Mutating a nanobody against a halobacterial output domain

The target is a halobacterial output domain-containing protein from Haloarculaceae, possibly just one domain of it.

Target sequence: MVDEPSSDDESPKRSLIKREVEPAEDEANFRVLETIADVEGVDVTALPPLYERIDHILDHLFDTPPAPEAQVVITFSYYGYRVRVDQEGHIELTRLNGAPESWNGQS

The site combines helix residues, including F30, L33, E34, V44, T45 and Y51, with acidic loop residues such as E25, D26, E27, D43 and D63. The binder is a 114-residue nanobody. Both chains are numbered sequentially, without an antibody numbering scheme.

Starting design: QVQLVETGGGLVQPGGSLRLSCTASGFTFSKSVMTWYRQAPGKQRELVAVITSRSEKINYTDSVRGRFTISRDNTKNMVYLQMNSLKPEDTAVYYCNVLSGKSWGQGTQVTVSS

Structure prediction before any mutation:
Amino acid sequence: MVDEPSSDDESPKRSLIKREVEPAEDEANFRVLETIADVEGVDVTALPPLYERIDHILDHLFDTPPAPEAQVVITFSYYGYRVRVDQEGHIELTRLNGAPESWNGQS
Amino acid sequence: QVQLVETGGGLVQPGGSLRLSCTASGFTFSKSVMTWYRQAPGKQRELVAVITSRSEKINYTDSVRGRFTISRDNTKNMVYLQMNSLKPEDTAVYYCNVLSGKSWGQGTQVTVSS
Repeated sequence: MVDEPSSDDESPKRSLIKREVEPAEDEANFRVLETIADVEGVDVTALPPLYERIDHILDHLFDTPPAPEAQVVITFSYYGYRVRVDQEGHIELTRLNGAPESWNGQS
Repeated sequence: QVQLVETGGGLVQPGGSLRLSCTASGFTFSKSVMTWYRQAPGKQRELVAVITSRSEKINYTDSVRGRFTISRDNTKNMVYLQMNSLKPEDTAVYYCNVLSGKSWGQGTQVTVSS
């Protein structure tokens, strides 16, 4: 019963965090990590290695992307978030509040 | 095939400095986010520093911030780690890599002894 966040923050406003990054500059792995680190208030270096969870599926999404017509979107769970990232640099994070933390829950 | 060759390690007294170098090949270096990791005996490898492809963003783990400086030279496919004010806790094998990389070089040993 303390001065914690209002409970109405979880209703229709969605626990959705959106970011847009420039895809030609760096690989998507970094931008996903950067986005999560910003939301968590930590440095990128404090996050677990992304490649151990999703292997190399993001490696070329930005730097040698699929054809624009393919409109590839990659969705996965990492660090308690459902992550959506596309070829155009849109990153969306949805907190997994109603589920066990996938990162800490193993598999 | 990705190849990473780390050099510049050595034995140094506390408070000393070392500059590590990494030569990278087998990928498009100028578009890659580069990193330095370190692994102390009996510990997991930890990410120490990150530098984006054009050096516009740089990150450090808290224990080295203000003492270590990562830099890169895209014309030579090299990444560096300048380590100042070294402490015994910095003793580790240091590795460079691409942020998403699974292949590792042999690393370079840094030993800071009192």

Nothing here is measured; every structure and effect is predicted. Each mutant is made from the best design so far, and its mutations carry forward only where stated.

1. Problem: Binder V33 in CDR1 rests against target D26, E27 and F30. K102 in CDR3 touches target Y51 and H56 and forms a salt bridge with D55. Claim: the V33M/K102E mutant and the starting design are predicted to bind about equally. True or false? Solution: False; predicted binding is far worse. No reliable bound structure emerges. Glutamate may repel target D55, or methionine may crowd F30, but the pair cannot separate these causes.

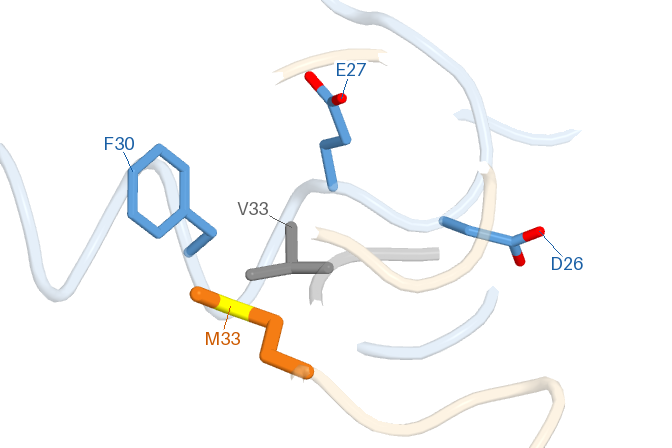
V33M beside target D26, E27 and F30, with the old side chain gray, the new one orange and target residues blue. Here and below, any dashes link polar atoms that lie close in one sampled model; the text counts only contacts that most of the models share.

2. Problem: Binder V33 and CDR2 residue V50 both lie against target F30. Quick question: does V33N with V50Y improve predicted binding? Solution: No, it is far worse. The binder's placement becomes uncertain. Two small hydrophobic side chains probably suit this aromatic ring better than a polar amide and a bulky phenol.

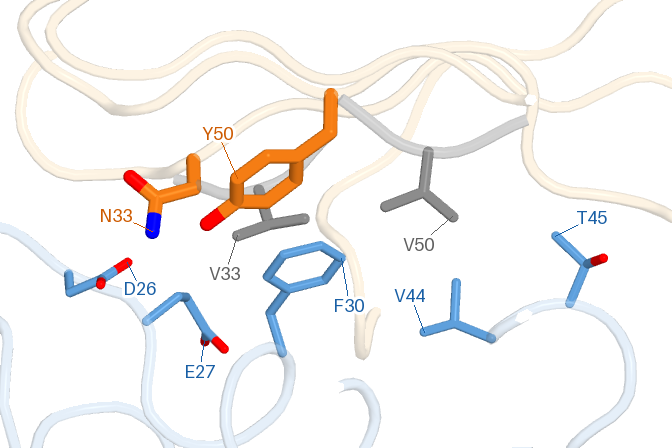
V33N and V50Y near target D26, E27, F30, V44 and T45.

3. Problem: In CDR2, T52 touches target D26 and F30, while S53 hydrogen-bonds to target D26 and the E25 backbone. Evaluate the effect of T52N with S53H on predicted affinity. Solution: There is no discernible effect. Both new residues hydrogen-bond to target D26, and binder K57 gains a salt bridge to it. These gains may offset lost contacts with target E25, F30 and Y51.

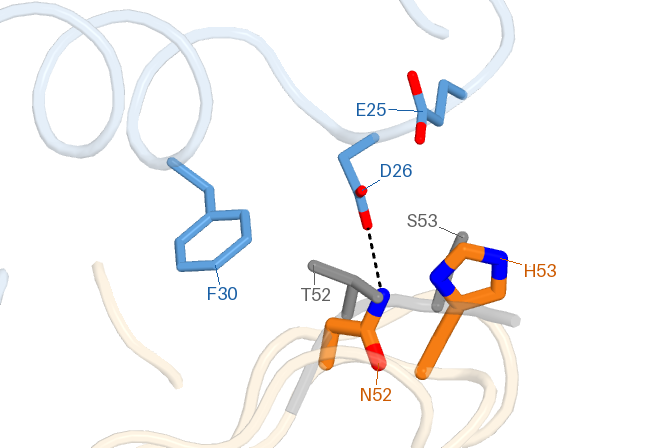
T52N and S53H near target E25, D26 and F30.

4. Problem: Binder K57 in CDR2 lies against target F30 and forms a salt bridge with E34, close to the like-charged R31. Is the binder predicted to bind better with K57Q? Solution: No, far worse. No convincing complex forms. Neutral glutamine cannot keep the salt bridge, which suggests that lysine's charge and long stem outweigh any repulsion from target R31.

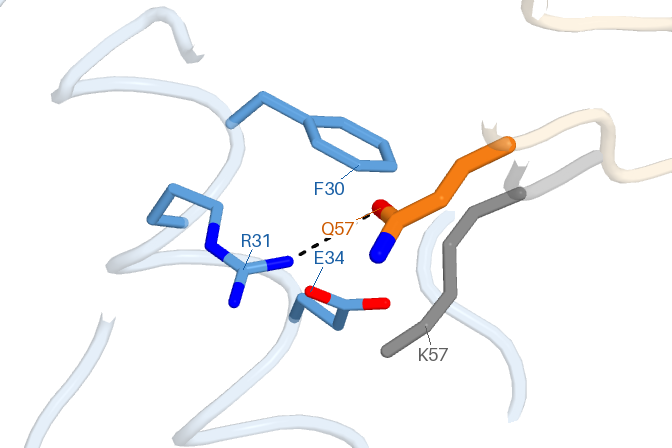
K57Q near target F30, R31 and E34.

5. Problem: Binder T52 touches target D26 and F30, and binder S53 hydrogen-bonds to target E25 and D26. Claim: T52D with S53N leaves predicted binding about the same. True or false? Solution: False; it is worse. The new contacts cannot be assigned, but an aspartate beside target D26 plausibly brings charge repulsion.

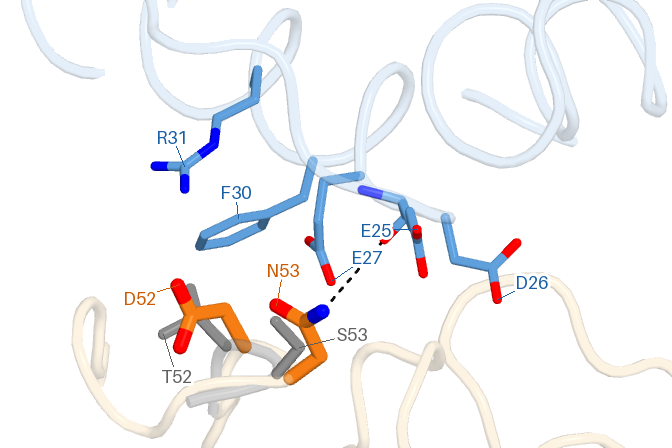
T52D and S53N near target E25, D26, E27 and F30.

6. Problem: Binder S53 hydrogen-bonds to target E25 and D26, and L99 in CDR3 nestles against target N29, F30 and L33. Quick question: does S53A with L99F raise predicted affinity? Solution: No, it falls. F99 keeps the same neighbors, but A53 makes no lasting contact, and binder T52 and K102 lose target D26 and Y51, respectively. Either the missing hydroxyl or the larger ring could be responsible.

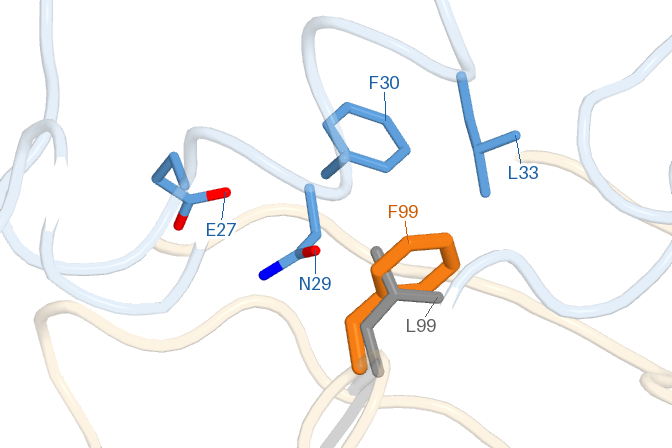
L99F near target N29, F30 and L33.

7. Problem: In CDR3, S100 hydrogen-bonds to target E27 and D59 and touches N29, while binder K102 meets target Y51, D55 and H56. Evaluate the effect of S100F with K102H on affinity. Solution: Predicted affinity drops sharply. The mutant finds no dependable placement. Phenylalanine adds bulk without serine's hydroxyl, and mostly neutral histidine is a poor salt-bridge partner, so both may contribute.

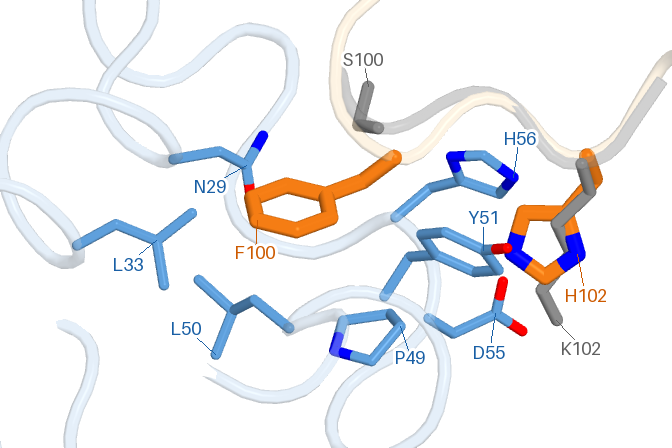
S100F and K102H, with the mutant laid onto the earlier design's pose, near target N29, Y51, D55 and H56.

8. Problem: Binder L99 touches target N29, F30 and L33, and binder S100 hydrogen-bonds to target E27 and D59. Is binding expected to improve with L99F and S100K? Solution: No, it is far worse. The bound arrangement is unresolved. Lysine matches the nearby acids in charge, but two enlarged neighbors may not fit.

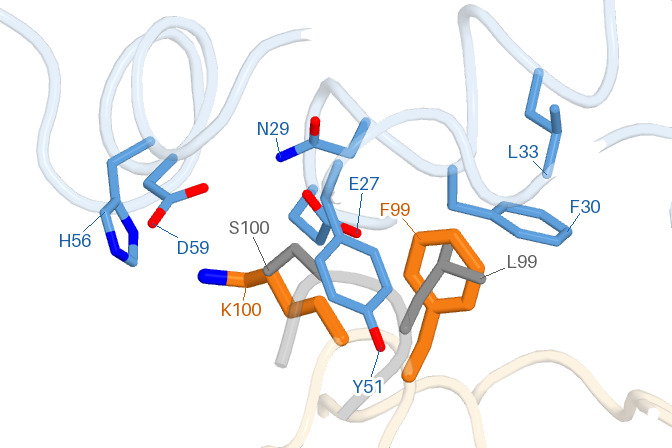
L99F and S100K near target E27, N29, F30, L33 and D59.

9. Problem: Binder K31 in CDR1 touches target D63, and binder K57 engages target F30 and E34. Claim: the K31H/K57Y mutant and the best design so far are predicted to bind about equally. True or false? Solution: False; predicted binding is worse. H31 adds a hydrogen bond to target D63. Y57 touches target F30 and V44 but loses the E34 salt bridge, a likely cost given K57Q. Binder D62 also comes near the like-charged target D43.

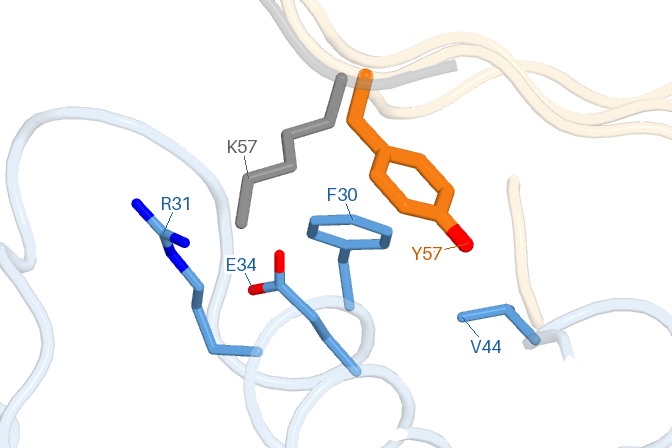
K57Y near target F30, R31, E34 and V44.

10. Problem: Binder K31 touches target D63, while I58 in CDR2 has no consistent partner. Quick question: does K31H with I58K improve predicted binding? Solution: Yes, and this becomes the best design so far. H31 hydrogen-bonds to target D63, and binder R54 gains a salt bridge there. Binder S53 loses its hydrogen bonds as S55 gains one to target D26. K58 makes no lasting contact, though its charge may suit the acidic target, so neither mutation earns sole credit.

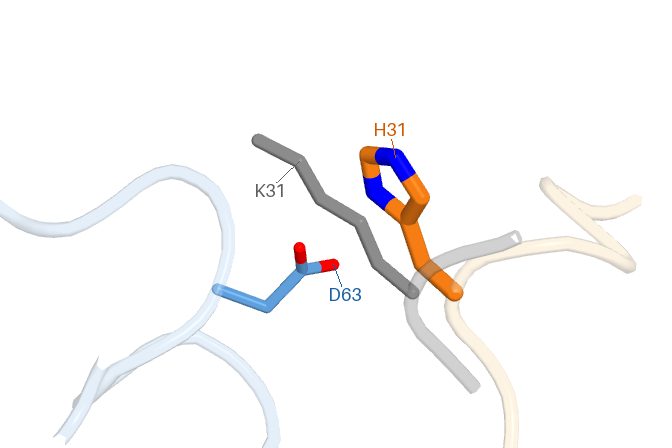
K31H beside target D63.

11. Problem: Binder S32 in CDR1 has no regular contact, and K102 now engages target Y51 and D55. Evaluate the effect of S32K with K102P on affinity. Solution: Predicted affinity increases, and both mutations are kept. K32 only grazes target E27, D59 and D63. P102 retains target Y51 without the D55 salt bridge, and the binder's V33 backbone gains a hydrogen bond to target E27, although the recent R54 and S55 bonds disappear. Attraction to the acids or a stiffer CDR3 could explain the gain.

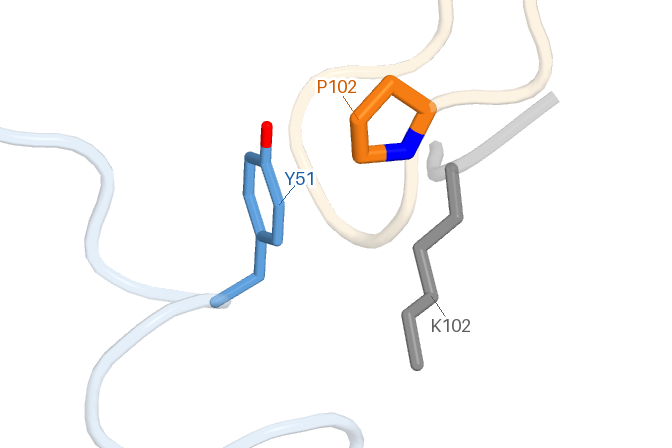
K102P beside target Y51, with the old binder laid onto the new pose.

12. Problem: Binder E56 in CDR2 forms a salt bridge with target R31 but sits near the like-charged D26. Is the binder predicted to bind better with E56L? Solution: Yes, better, and E56L carries forward. Leucine has no stable contact itself, but binder T52 and the R54 backbone gain hydrogen bonds to target D26, and R54 settles against target E25. Removing the negative charge probably lets CDR2 sit more snugly on the acidic loop.

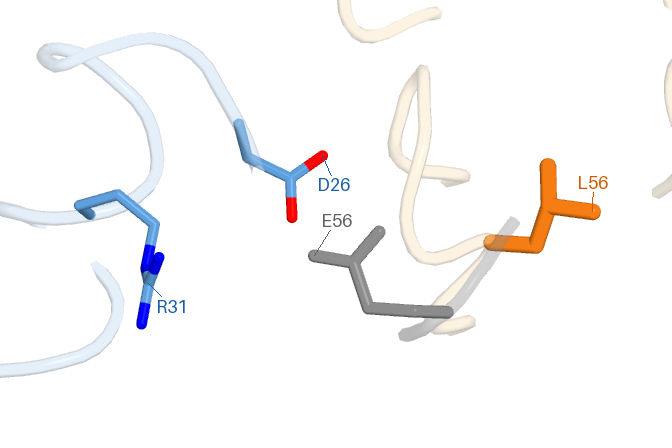
E56L near target D26 and R31.

13. Problem: Binder S100 now hydrogen-bonds through its backbone to target H56, and binder P102 touches target Y51. Claim: S100F with P102K leaves predicted binding about the same. True or false? Solution: False; it is far worse. F100 meets target N29, L33, P49, L50 and Y51, and binder K102 hydrogen-bonds to Y51. However, binder L99 loses target L33, and T52 its hydrogen bond to target D26. Since earlier designs tolerate K102, the ring is the likelier source of disruption.

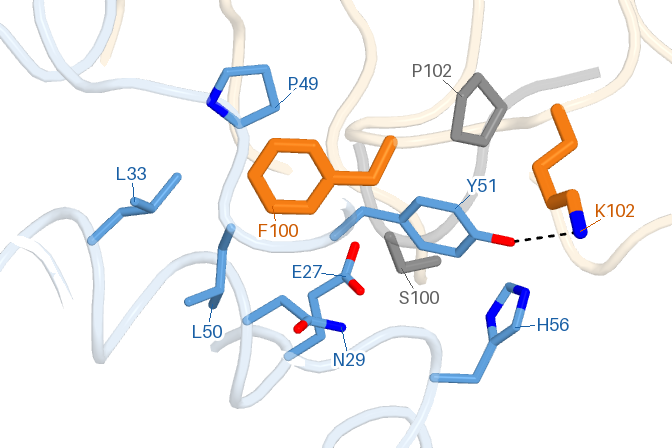
S100F and P102K near target N29, L33, P49, L50, Y51 and H56.

14. Problem: Binder K32 brushes target E27 and D59, while binder T52 hydrogen-bonds to target D26 and touches F30. Quick question: does K32Y with T52Y strengthen predicted binding? Solution: No, it is far weaker. No trustworthy complex emerges. Crowding at binder position 52 or the lost positive charge at 32 may be to blame.

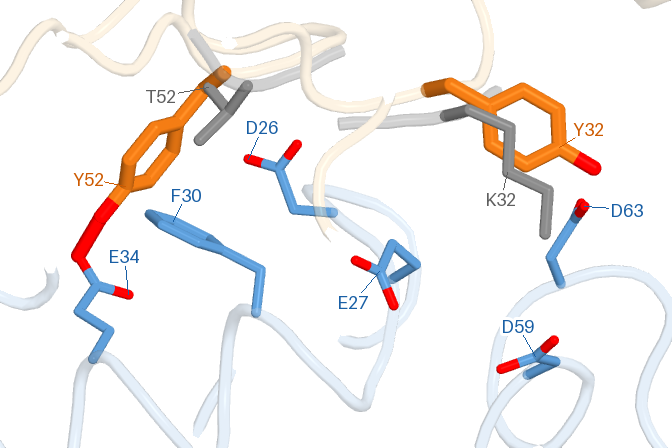
K32Y and T52Y near target D26, E27, F30 and D59.

15. Problem: Binder V50 rests on target F30. Evaluate the effect of V50N on affinity. Solution: Predicted affinity decreases greatly. Asparagine only skims target F30, V44 and T45, and binder T52 and N59 lose hydrogen bonds to target D26 and D43, respectively. This single mutation suggests that hydrophobic packing here holds the surrounding interface in place.

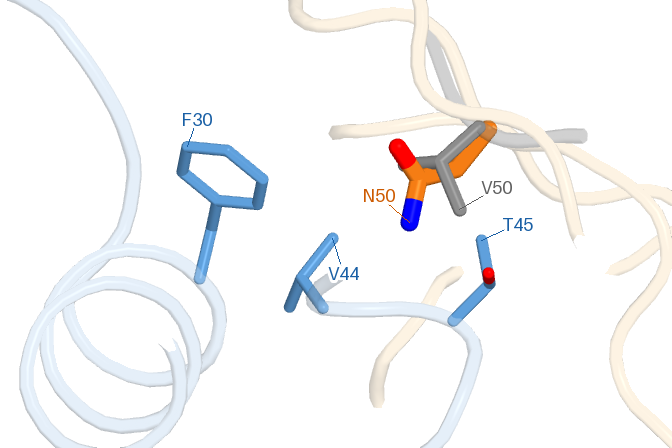
V50N near target F30, V44 and T45.

16. Problem: In CDR2, T52 and S55 both hydrogen-bond to target D26 and touch target F30 and E25, respectively. Is binding expected to improve with T52N and S55H? Solution: No, it is worse. N52 keeps threonine's contacts, while H55 hydrogen-bonds to target E25 instead of D26. The binder's R54 backbone also releases D26. A looser hold on that aspartate is a plausible cause, though neither mutation is isolated.

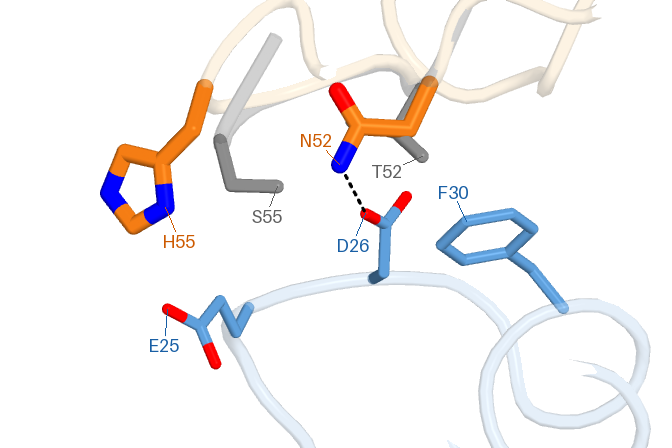
T52N and S55H near target E25, D26 and F30.

17. Problem: Binder H31 hydrogen-bonds to target D63, and R54 in CDR2 contacts target A24, E25 and D26. Claim: the H31D/R54K mutant and the best design so far are predicted to bind about equally. True or false? Solution: True, and the mutations are not kept. D31 scarcely reaches target D63, but K54 forms a salt bridge with it while retaining target E25 and D26, perhaps compensating.

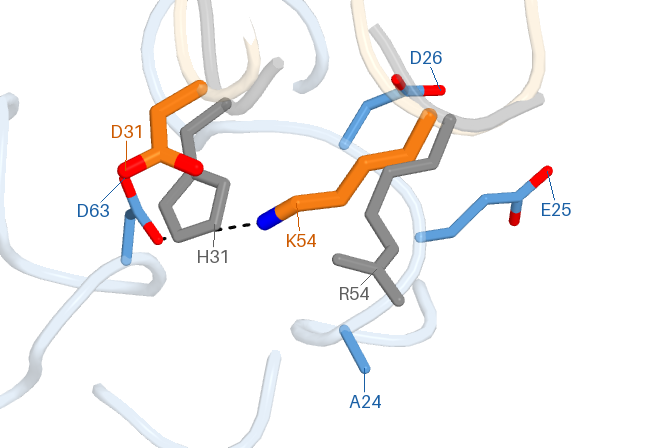
H31D and R54K near target A24, E25, D26 and D63.

18. Problem: Binder P102 leans on target Y51. Quick question: does P102L improve predicted binding? Solution: No, it stays about the same, and proline remains. Leucine leaves target Y51 and just grazes H56, suggesting that neither the Y51 contact nor proline's rigidity is essential.

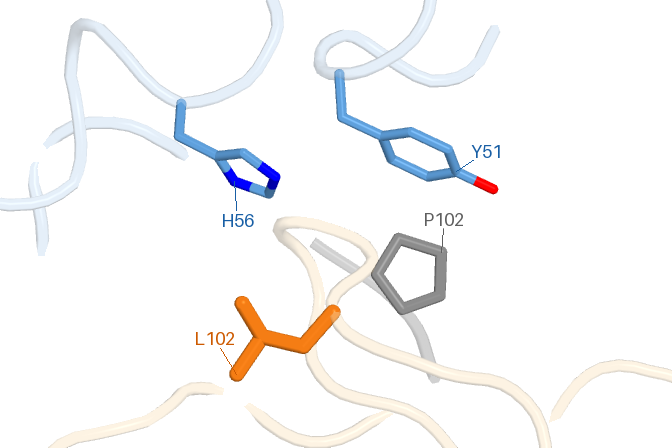
P102L near target Y51 and H56.

19. Problem: Binder V50 touches target F30, while binder S55 touches target E25 and hydrogen-bonds to D26. Evaluate the effect of V50D with S55I on affinity. Solution: Predicted affinity falls steeply. The binder cannot be placed with confidence. Given V50N, a charge against target F30 is probably costly, and losing serine's hydroxyl may add to the penalty.

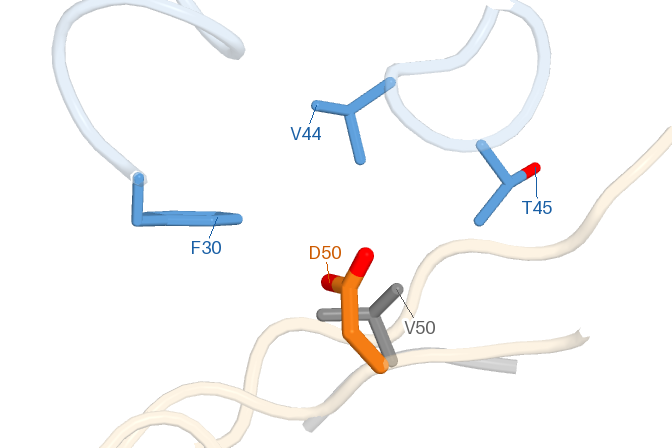
V50D near target F30, V44 and T45.

The best design overall is mutant 12, carrying K31H, S32K, E56L, I58K and K102P. It has a confidently modelled interface and is predicted to bind far better than the starting design.

Final sequence: QVQLVETGGGLVQPGGSLRLSCTASGFTFSHKVMTWYRQAPGKQRELVAVITSRSLKKNYTDSVRGRFTISRDNTKNMVYLQMNSLKPEDTAVYYCNVLSGPSWGQGTQVTVSS

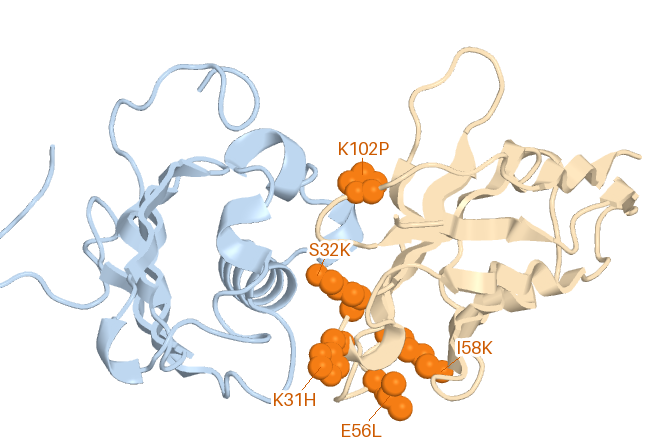
The final complex, with the target pale blue, the binder pale orange and side chains that differ from the start as orange spheres.

The predictions favor compact hydrophobic packing around target F30, supplied by binder V33, V50 and L99, with the clearest evidence for V50. They also favor lysine at binder position 57, paired with target E34, and small hydrogen-bonding residues at 52 and 55, facing target D26. Binder N59, Y60, T61 and R65 hold target D43 to T45, but their importance is untested.

Near the target's acidic loops, the predictions favor removing the binder's negative charge at 56, even at the price of a salt bridge. Binder H31, K32 and K58 accompany gains, though only in paired mutations, and position 102 accepts either proline or leucine. The changes to avoid, on these predictions, are a polar residue at binder position 50, loss of the positive charge at 57 and, judging from paired mutations, bulky side chains at 52 or 100.